An arginine on a beta strand, offering both a charged side chain and an accessible backbone, marks this site on a Leptospira oxidoreductase, an FAD-binding domain protein. The binder is a nanobody. All structures and binding outcomes here are a model's predictions of the interface, not measurements.

Target: MTKFSKRAEIKNICKKNGSVIITFVSKNGPLNFLGGQYIILNSGLKTKDGKEIKRAYSIFSSDAQQEEFQICIQPVKGGIISNHIPNLAIGSELEFSGPWGKFFENPNWPKKGKFF

Starting nanobody: EVQLQASGGGLVQAGGSLRLSCAASGRTFSLLDMAWFRQAPGKEREFVTAISSNGGNTSYTDSVKGRFTISRDNAKNTVYLEMNSLKPEDTAVYYCATALDGDLVAVHHPEVYDYWGQGTQVTVSS

The two are predicted to dock like this:
Amino acid sequence: MTKFSKRAEIKNICKKNGSVIITFVSKNGPLNFLGGQYIILNSGLKTKDGKEIKRAYSIFSSDAQQEEFQICIQPVKGGIISNHIPNLAIGSELEFSGPWGKFFENPNWPKKGKFF
Amino acid sequence: EVQLQASGGGLVQAGGSLRLSCAASGRTFSLLDMAWFRQAPGKEREFVTAISSNGGNTSYTDSVKGRFTISRDNAKNTVYLEMNSLKPEDTAVYYCATALDGDLVAVHHPEVYDYWGQGTQVTVSS
Repeated sequence: MTKFSKRAEIKNICKKNGSVIITFVSKNGPLNFLGGQYIILNSGLKTKDGKEIKRAYSIFSSDAQQEEFQICIQPVKGGIISNHIPNLAIGSELEFSGPWGKFFENPNWPKKGKFF
Repeated sequence: EVQLQASGGGLVQAGGSLRLSCAASGRTFSLLDMAWFRQAPGKEREFVTAISSNGGNTSYTDSVKGRFTISRDNAKNTVYLEMNSLKPEDTAVYYCATALDGDLVAVHHPEVYDYWGQGTQVTVSS
């Protein structure tokens, strides 16, 4: 948890065809990610027992841009987190950690944009 | 809120088999990605395996591939871990875990899971 000190500000939210693309500005300078890496976002929500709810998102944008980055959220019917983050206001700040993962993702886990 | 109950642990000789179960309640089971983690004494909790909500995708850590099989029975709201060819290094407390929304990324990372079972002890003797 020591890497949860980074902050990102929502610059834009684009909703298309059931997907939501959120553009963040890194408040801690360039993120310096590589293609295929992900971030872990603090959603701002907690479980009933007070545990912070966190989610990993693959970095959706090109690694040619390092001061901004995008994630793509697929809202899940009946989902809580995937419907919460897209409804935050432009200018909201969220805590995150990253970048995580390797340039060529571990072969035991899904590649960019896929689960499992 | 989701409650998870893991069971099926025990003492087994090396080369033996066990089947763990994790029963879930409190949320529609077909929306839940399910995972097993394990923690040996003095070690960090480590990823073992995960299965997607629809059962179509699975992932395994390298050390258990070919020996462990994860499966789910959505009619019983239960995920299973079939463990074969057990080794002493498989000795650990095994935890099941899940998250509020399905379609998780980085399923090997414990921080993306919101709810955890109490664990069940697996001990493999030589």

Numbering runs sequentially along each chain, without an antibody scheme. The arginine is target Arg55, and the nanobody meets it with CDR3, the loop that makes most of the starting contacts. Each step mutates the parent sequence, the best nanobody so far, and is compared with it.

## Step 1: Positions 33, 57 and 112

Q: What happens with tryptophan in place of Asp33, isoleucine in place of Asn57 and aspartate in place of Val112? Only Val112 has steady contacts, lying against target Ala56 and hydrogen bonding through its backbone to target Arg55.

A: Predicted affinity is far lower, and the model cannot place the nanobody reliably. Burying a charge at 112 may be costly, but the mutations cannot be judged separately.

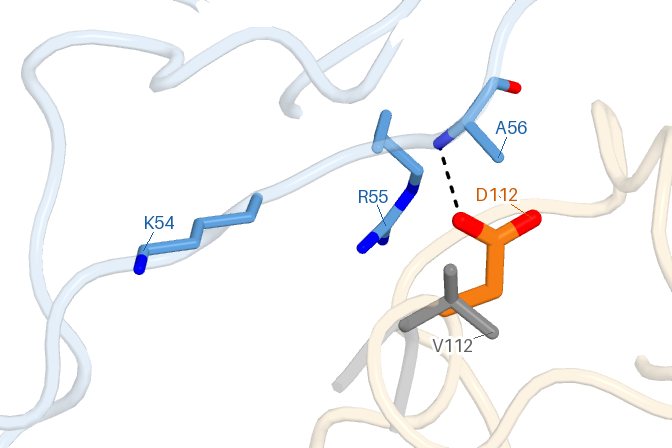
Aspartate (new, orange) in place of Val112 (old, gray), with target Lys54, Arg55 and Ala56 in blue. Throughout, dashed lines are the polar contacts of just the one model drawn; only those that persist from model to model count as bonds in the text.

## Step 2: Position 103

Q: Binder Asp103 only grazes target Val76. What does tyrosine in place of Asp103 do?

A: Predicted affinity is about the same, so the parent sequence stays. Tyrosine settles against target Val76, perhaps offset by binder Val112 leaving target Ala56.

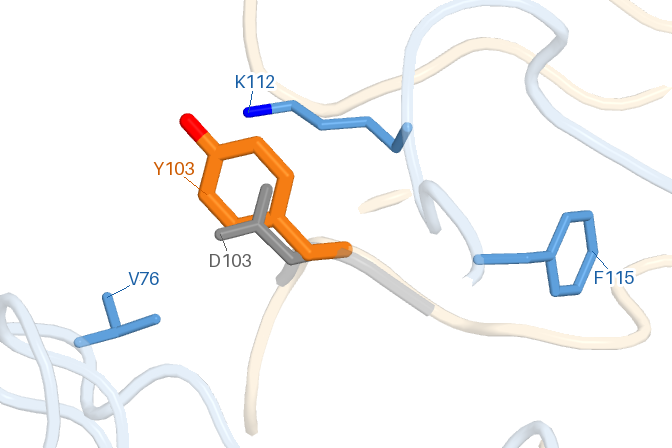
Tyrosine in place of Asp103, with target Val76, Lys112 and Phe115.

## Step 3: Positions 100, 103 and 111

Q: How about phenylalanine in place of Leu100, asparagine in place of Asp103 and aspartate in place of Glu111? The old residues respectively rest on target Ile80, graze target Val76 and form a salt bridge with target Lys54.

A: This design is more likely to bind, by the model, and becomes the parent sequence. Phe100 keeps target Ile80 and adds a hydrogen bond from its backbone to target Arg55. Asp111 trades the salt bridge for packing against target Met1, Thr2 and Lys54, with hydrogen bonds to that threonine. Asn103 remains peripheral. Any of the mutations could contribute.

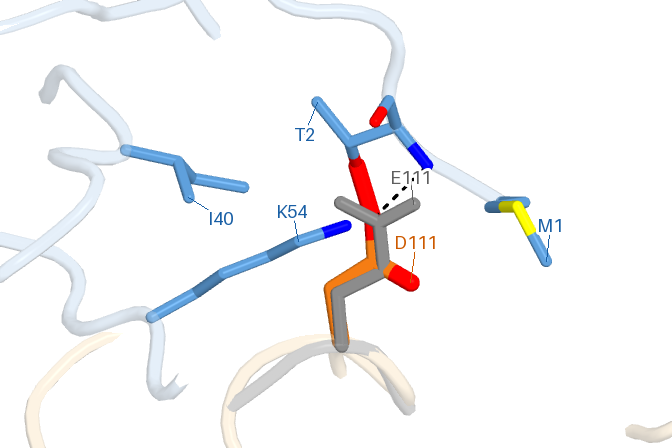
Aspartate in place of Glu111, with target Met1, Thr2, Ile40 and Lys54.

## Step 4: Position 113

Q: Binder Tyr113 hydrogen bonds to target Lys51 through its own backbone. What follows from phenylalanine in place of Tyr113?

A: Binding is far less likely, by the model. The bond survives, but the nanobody shifts and its CDR2 loop leaves target Trp109. The contacts do not explain why one hydroxyl matters so much.

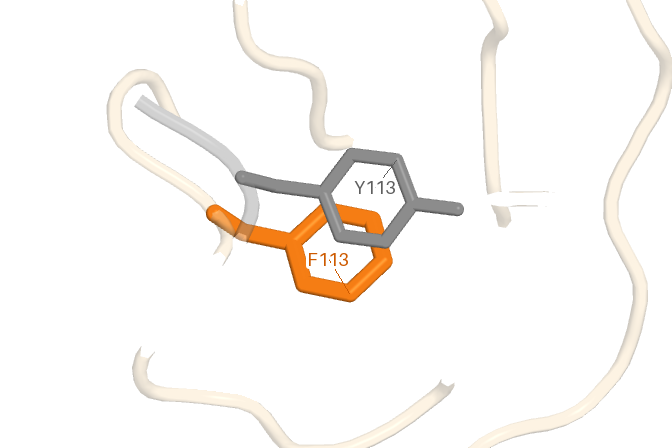
Phenylalanine in place of Tyr113, with no target residue close enough to draw.

## Step 5: Position 54

Q: Binder Asn54, in CDR2, has no lasting target contact. How does serine in place of Asn54 fare?

A: Predicted affinity hardly moves, and the mutation is dropped. Serine finds no partner either, probably leaving the interface undisturbed.

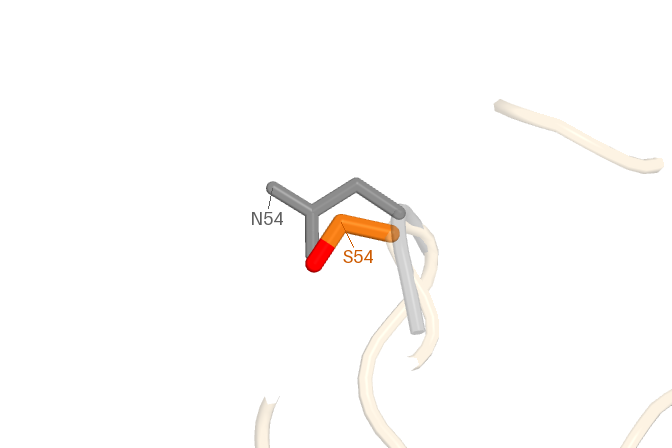
Serine in place of Asn54, with no target residue within drawing range.

## Step 6: Position 51

Q: What about methionine in place of Ile51, a CDR2 residue that brushes target Trp109?

A: The model finds binding about as likely as before, and Ile51 stays. Methionine also just brushes the ring, suggesting that neither hydrophobic side chain adds much to the interface.

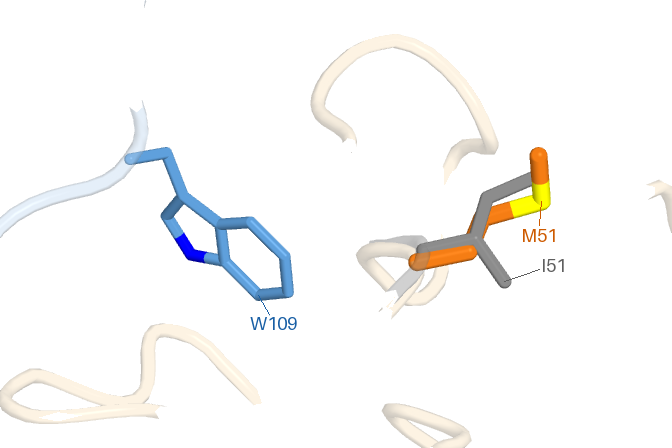
Methionine in place of Ile51, with target Trp109.

## Step 7: Position 50

Q: Binder Ala50, also in CDR2, sits against target Trp109. What comes of glutamate in place of Ala50?

A: Predicted affinity falls sharply. Glutamate makes no steady contact, the nanobody moves, and binder Ser52, Asn57 and Ser59 lose target Trp109. A longer, charged side chain probably fits poorly beside that ring.

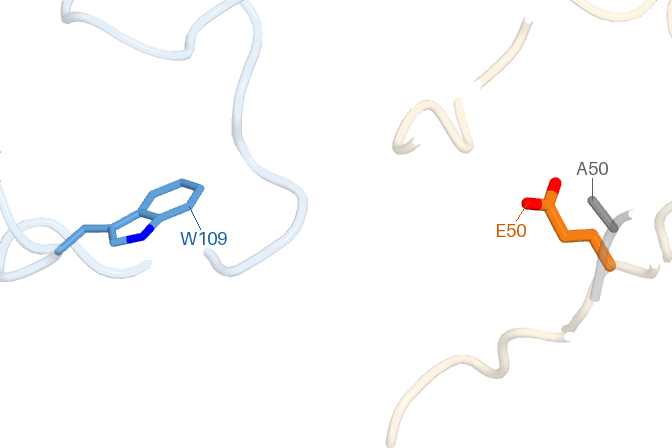
Glutamate in place of Ala50, with target Trp109.

## Step 8: Positions 27, 100 and 106

Q: What results from lysine in place of Arg27, tryptophan in place of Phe100 and tyrosine in place of Ala106? Arg27, in CDR1, skims target Ile80; Phe100 meets target Ile80 and Arg55; Ala106 rests on target Tyr38.

A: The design is less likely to bind, by the model. Lys27 has no steady partner. Trp100 contacts target Ile53, Ile80 and Ile81 but loses the backbone bond to target Arg55, while Tyr106 spreads over target Tyr38, Ala56 and Phe116 and hydrogen bonds to target Ser58. The combined bulk may drive the accompanying shift, which takes CDR2 off target Trp109.

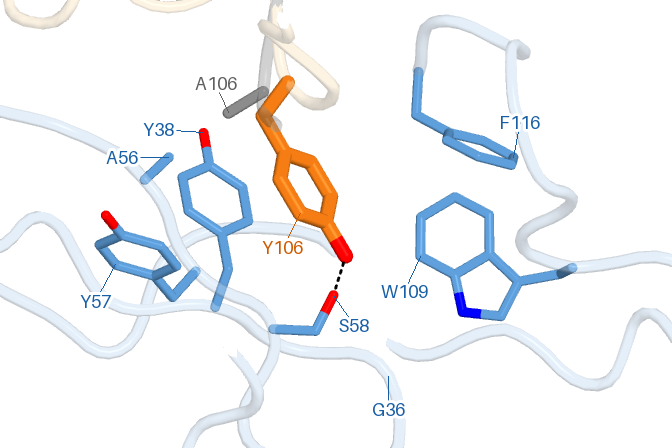
Tyrosine in place of Ala106, with target residues including Tyr38, Ala56, Ser58 and Phe116.

## Step 9: Positions 31, 33 and 113

Q: What about threonine in place of Leu31, tyrosine in place of Asp33 and aspartate in place of Tyr113? In CDR1, Leu31 skims target Val76 to Gly78 and Asp33 grazes target Trp109. Tyr113 has its backbone bond to target Lys51.

A: Predicted affinity is much lower. No reliable arrangement emerges, so there are no contacts from which to assign blame.

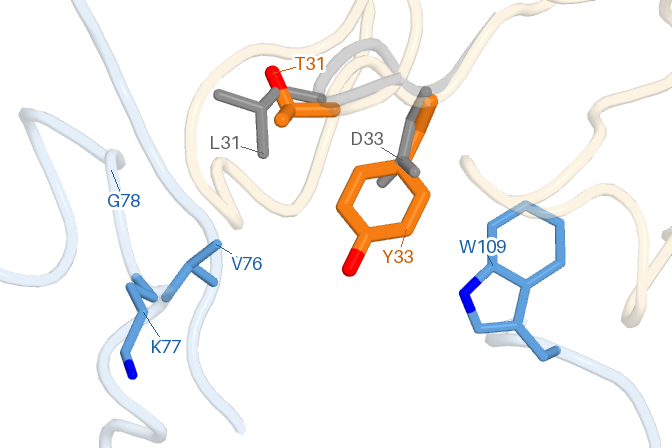
Tyrosine in place of Asp33 and threonine in place of Leu31, overlaid on the earlier design's pose, with target Val76, Lys77, Gly78 and Trp109.

## Step 10: Position 113

Q: How does the nanobody respond to valine in place of Tyr113, whose backbone bonds to target Lys51?

A: By the model, it is far less likely to bind. The bond persists, but the nanobody slides, separating binder Ala50 and Ser52 from target Trp109. This side chain may help shape CDR3.

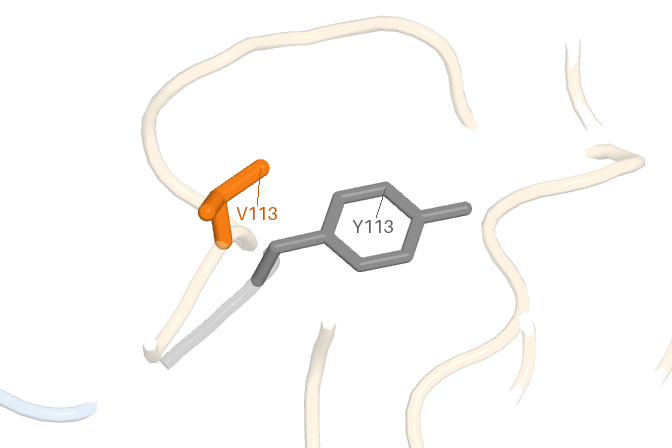
Valine in place of Tyr113, with no target residue near enough to show.

## Step 11: Positions 52, 101 and 114

Q: What happens with valine in place of Ser52, phenylalanine in place of Asp101 and histidine in place of Asp114? Ser52 touches target Trp109, and Asp114 forms a salt bridge with target Arg55. Asp101 hydrogen bonds to the backbone of target Ile80, Ile81 and Ser82, and to that serine's side chain.

A: Predicted affinity drops steeply, with no dependable placement. Asp101 appears to cap the start of a target helix, where free backbone NH groups welcome a carboxylate. Phenylalanine cannot do that, though the other mutations may also hurt.

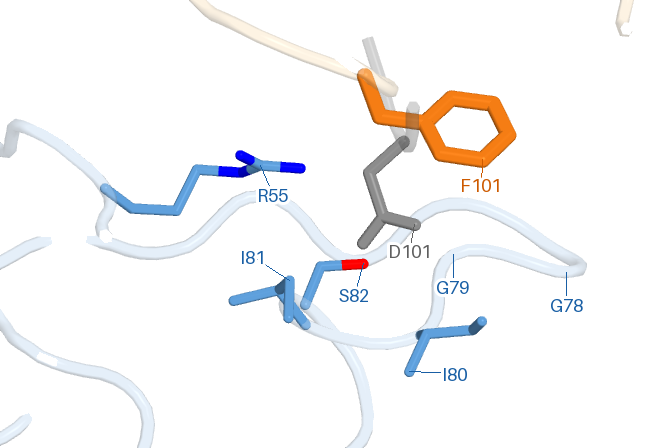
Phenylalanine in place of Asp101, with target Arg55 and Gly78 through Ser82.

## Step 12: Position 106

Q: Binder Ala106 leans on target Tyr38. What does glycine in place of Ala106 do?

A: Predicted affinity is higher, and glycine joins the parent sequence. It makes little contact itself, but binder Val105 now reaches target Tyr38, and binder Asn103 hydrogen bonds to the backbone of target Ala56. Glycine's flexibility may let CDR3 settle better, although binder Ala50 and Asp101 give up some packing.

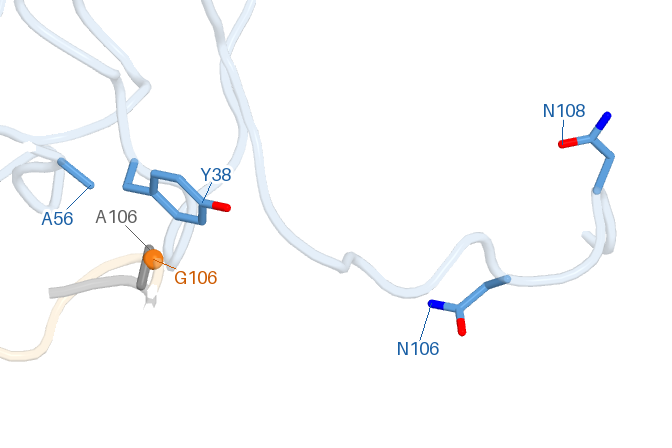
Glycine in place of Ala106, with target Tyr38, Ala56, Asn106 and Asn108.

## Step 13: Position 103

Q: What follows from valine in place of Asn103, now bonded to the backbone of target Ala56?

A: The model makes binding much less likely. Valine has no steady contact, the nanobody shifts, and binder Val105 loses target Tyr38 and Ala56. The amide's hydrogen bond probably steadies the loop; position 103 had no such bond to lose in step 2.

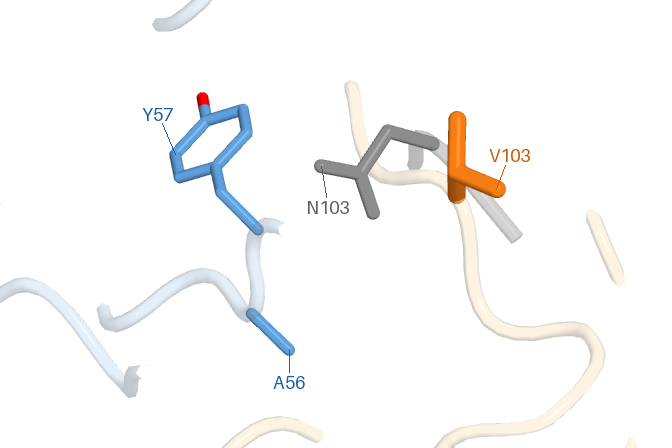
Valine in place of Asn103, with target Ala56 and Tyr57.

## Step 14: Positions 102, 106 and 113

Q: How about aspartate in place of Gly102, valine in place of Gly106 and phenylalanine in place of Tyr113? Gly102 grazes target Arg55, Gly106 skims target Tyr38 and Ala56, and Tyr113's backbone bonds to target Lys51.

A: Predicted affinity is far lower. Asp102 gains a salt bridge with target Arg55, but the nanobody moves, leaving Val106 near target Pro107 and Trp109 and pulling binder Phe100 off target Ile80. Phe113 keeps its bond, yet was costly alone in step 4, so the glycine replacements cannot be judged.

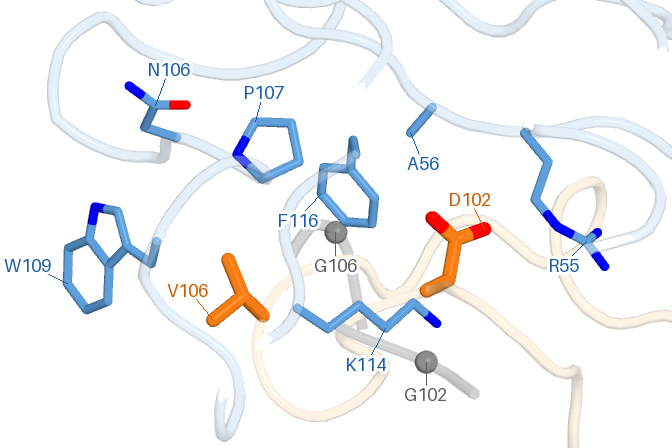
Aspartate in place of Gly102 and valine in place of Gly106, with the old binder overlaid on the new pose and target residues including Arg55, Pro107, Trp109 and Phe116.

## Step 15: Position 113

Q: What comes of tryptophan in place of Tyr113, which meets target Lys51 through its backbone?

A: Binding is more likely, by the model, and tryptophan is carried forward. The backbone bond remains, while binder His109 gains packing and a hydrogen bond with target Tyr38, and binder Val112 reaches target Ile40. Unlike phenylalanine or valine, tyrosine and tryptophan combine a ring with a hydrogen bond donor, which may support the loop's shape.

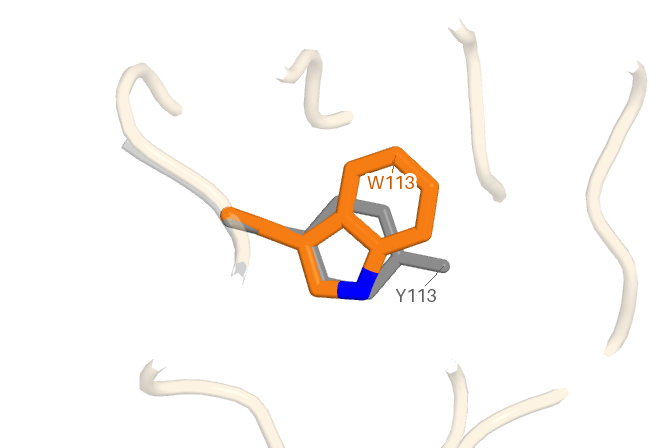
Tryptophan in place of Tyr113, with no target residue close enough to draw.

## Step 16: Position 103

Q: Binder Asn103 still bonds to the backbone of target Ala56. How does leucine in place of Asn103 fare?

A: Predicted affinity is much lower. Leucine lies against target Arg55 and its backbone bonds to target Trp109, but the nanobody shifts and binder His109 loses target Tyr38. As with valine, the missing amide is a likely cause.

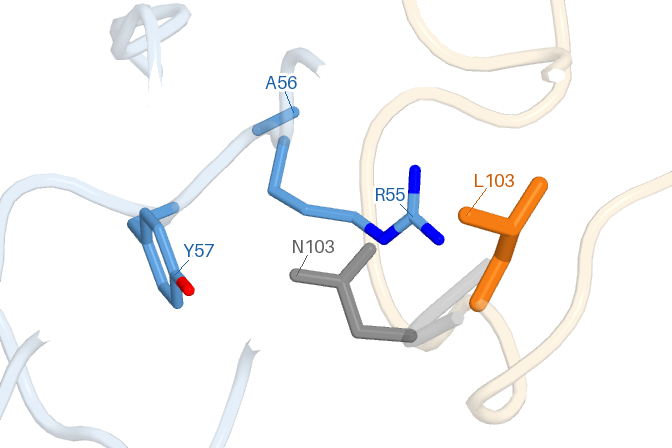
Leucine in place of Asn103, with target Arg55, Ala56 and Tyr57.

## Step 17: Position 115

Q: Binder Tyr115, at the end of CDR3, rests on target Thr47. What about leucine in place of Tyr115?

A: This variant is less likely to bind, by the model. Leucine makes no steady contact, and binder Phe100 loses target Ile80. The ring probably supplies reach that leucine lacks.

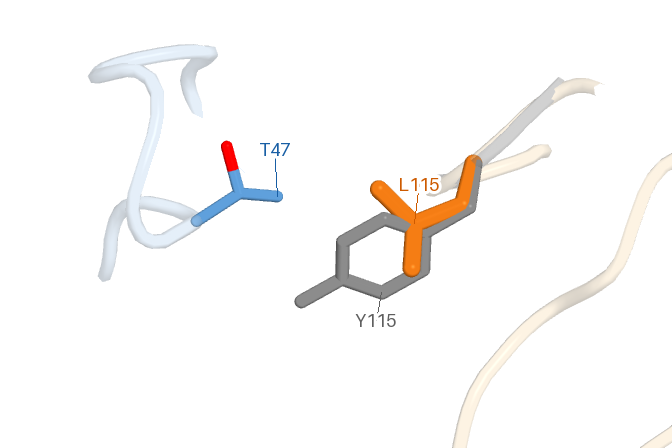
Leucine in place of Tyr115, with target Thr47.

## The resulting design

The best design comes from step 15 and carries Phe100, Asn103, Gly106, Asp111 and Trp113. Its predicted affinity is far higher than the starting nanobody's, and its interface is modelled with confidence.

Final nanobody: EVQLQASGGGLVQAGGSLRLSCAASGRTFSLLDMAWFRQAPGKEREFVTAISSNGGNTSYTDSVKGRFTISRDNAKNTVYLEMNSLKPEDTAVYYCATAFDGNLVGVHHPDVWDYWGQGTQVTVSS

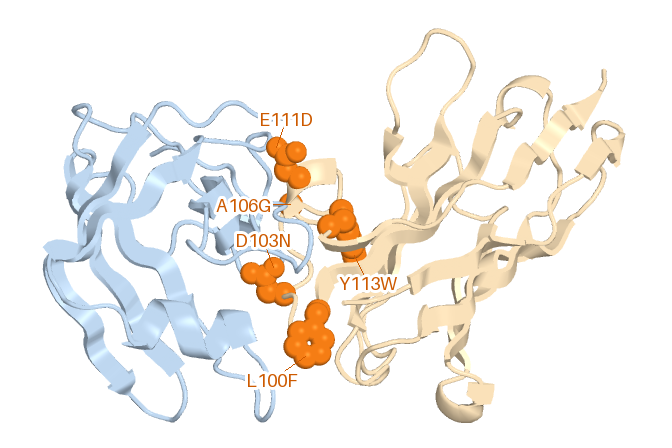
The whole final complex, with the target pale blue, the binder pale orange and side chains that differ from the start as orange spheres.

## What this target wants

The predictions favor a CDR3 that recognizes the target's backbone with short polar side chains: aspartate at binder 101 for the helix beginning at target Ile80, and asparagine at binder 103 for target Ala56. Target Arg55 is held by binder Asp114's charge and the backbones of binder Phe100 and Val112.

Around these bonds they favor close packing: binder Phe100 on target Ile80, binder Val105 and His109 on target Tyr38, binder Val112 on target Ile40, and binder Tyr115 on target Thr47. Glycine at binder 106 and tryptophan at 113 seem to help indirectly, by positioning their neighbors.

In the binder, the predictions argue against valine or leucine at 103, phenylalanine or valine at 113, glutamate at 50 and leucine at 115. New contacts alone are a poor guide, since every variant here that shifts the nanobody on its target has lower predicted affinity.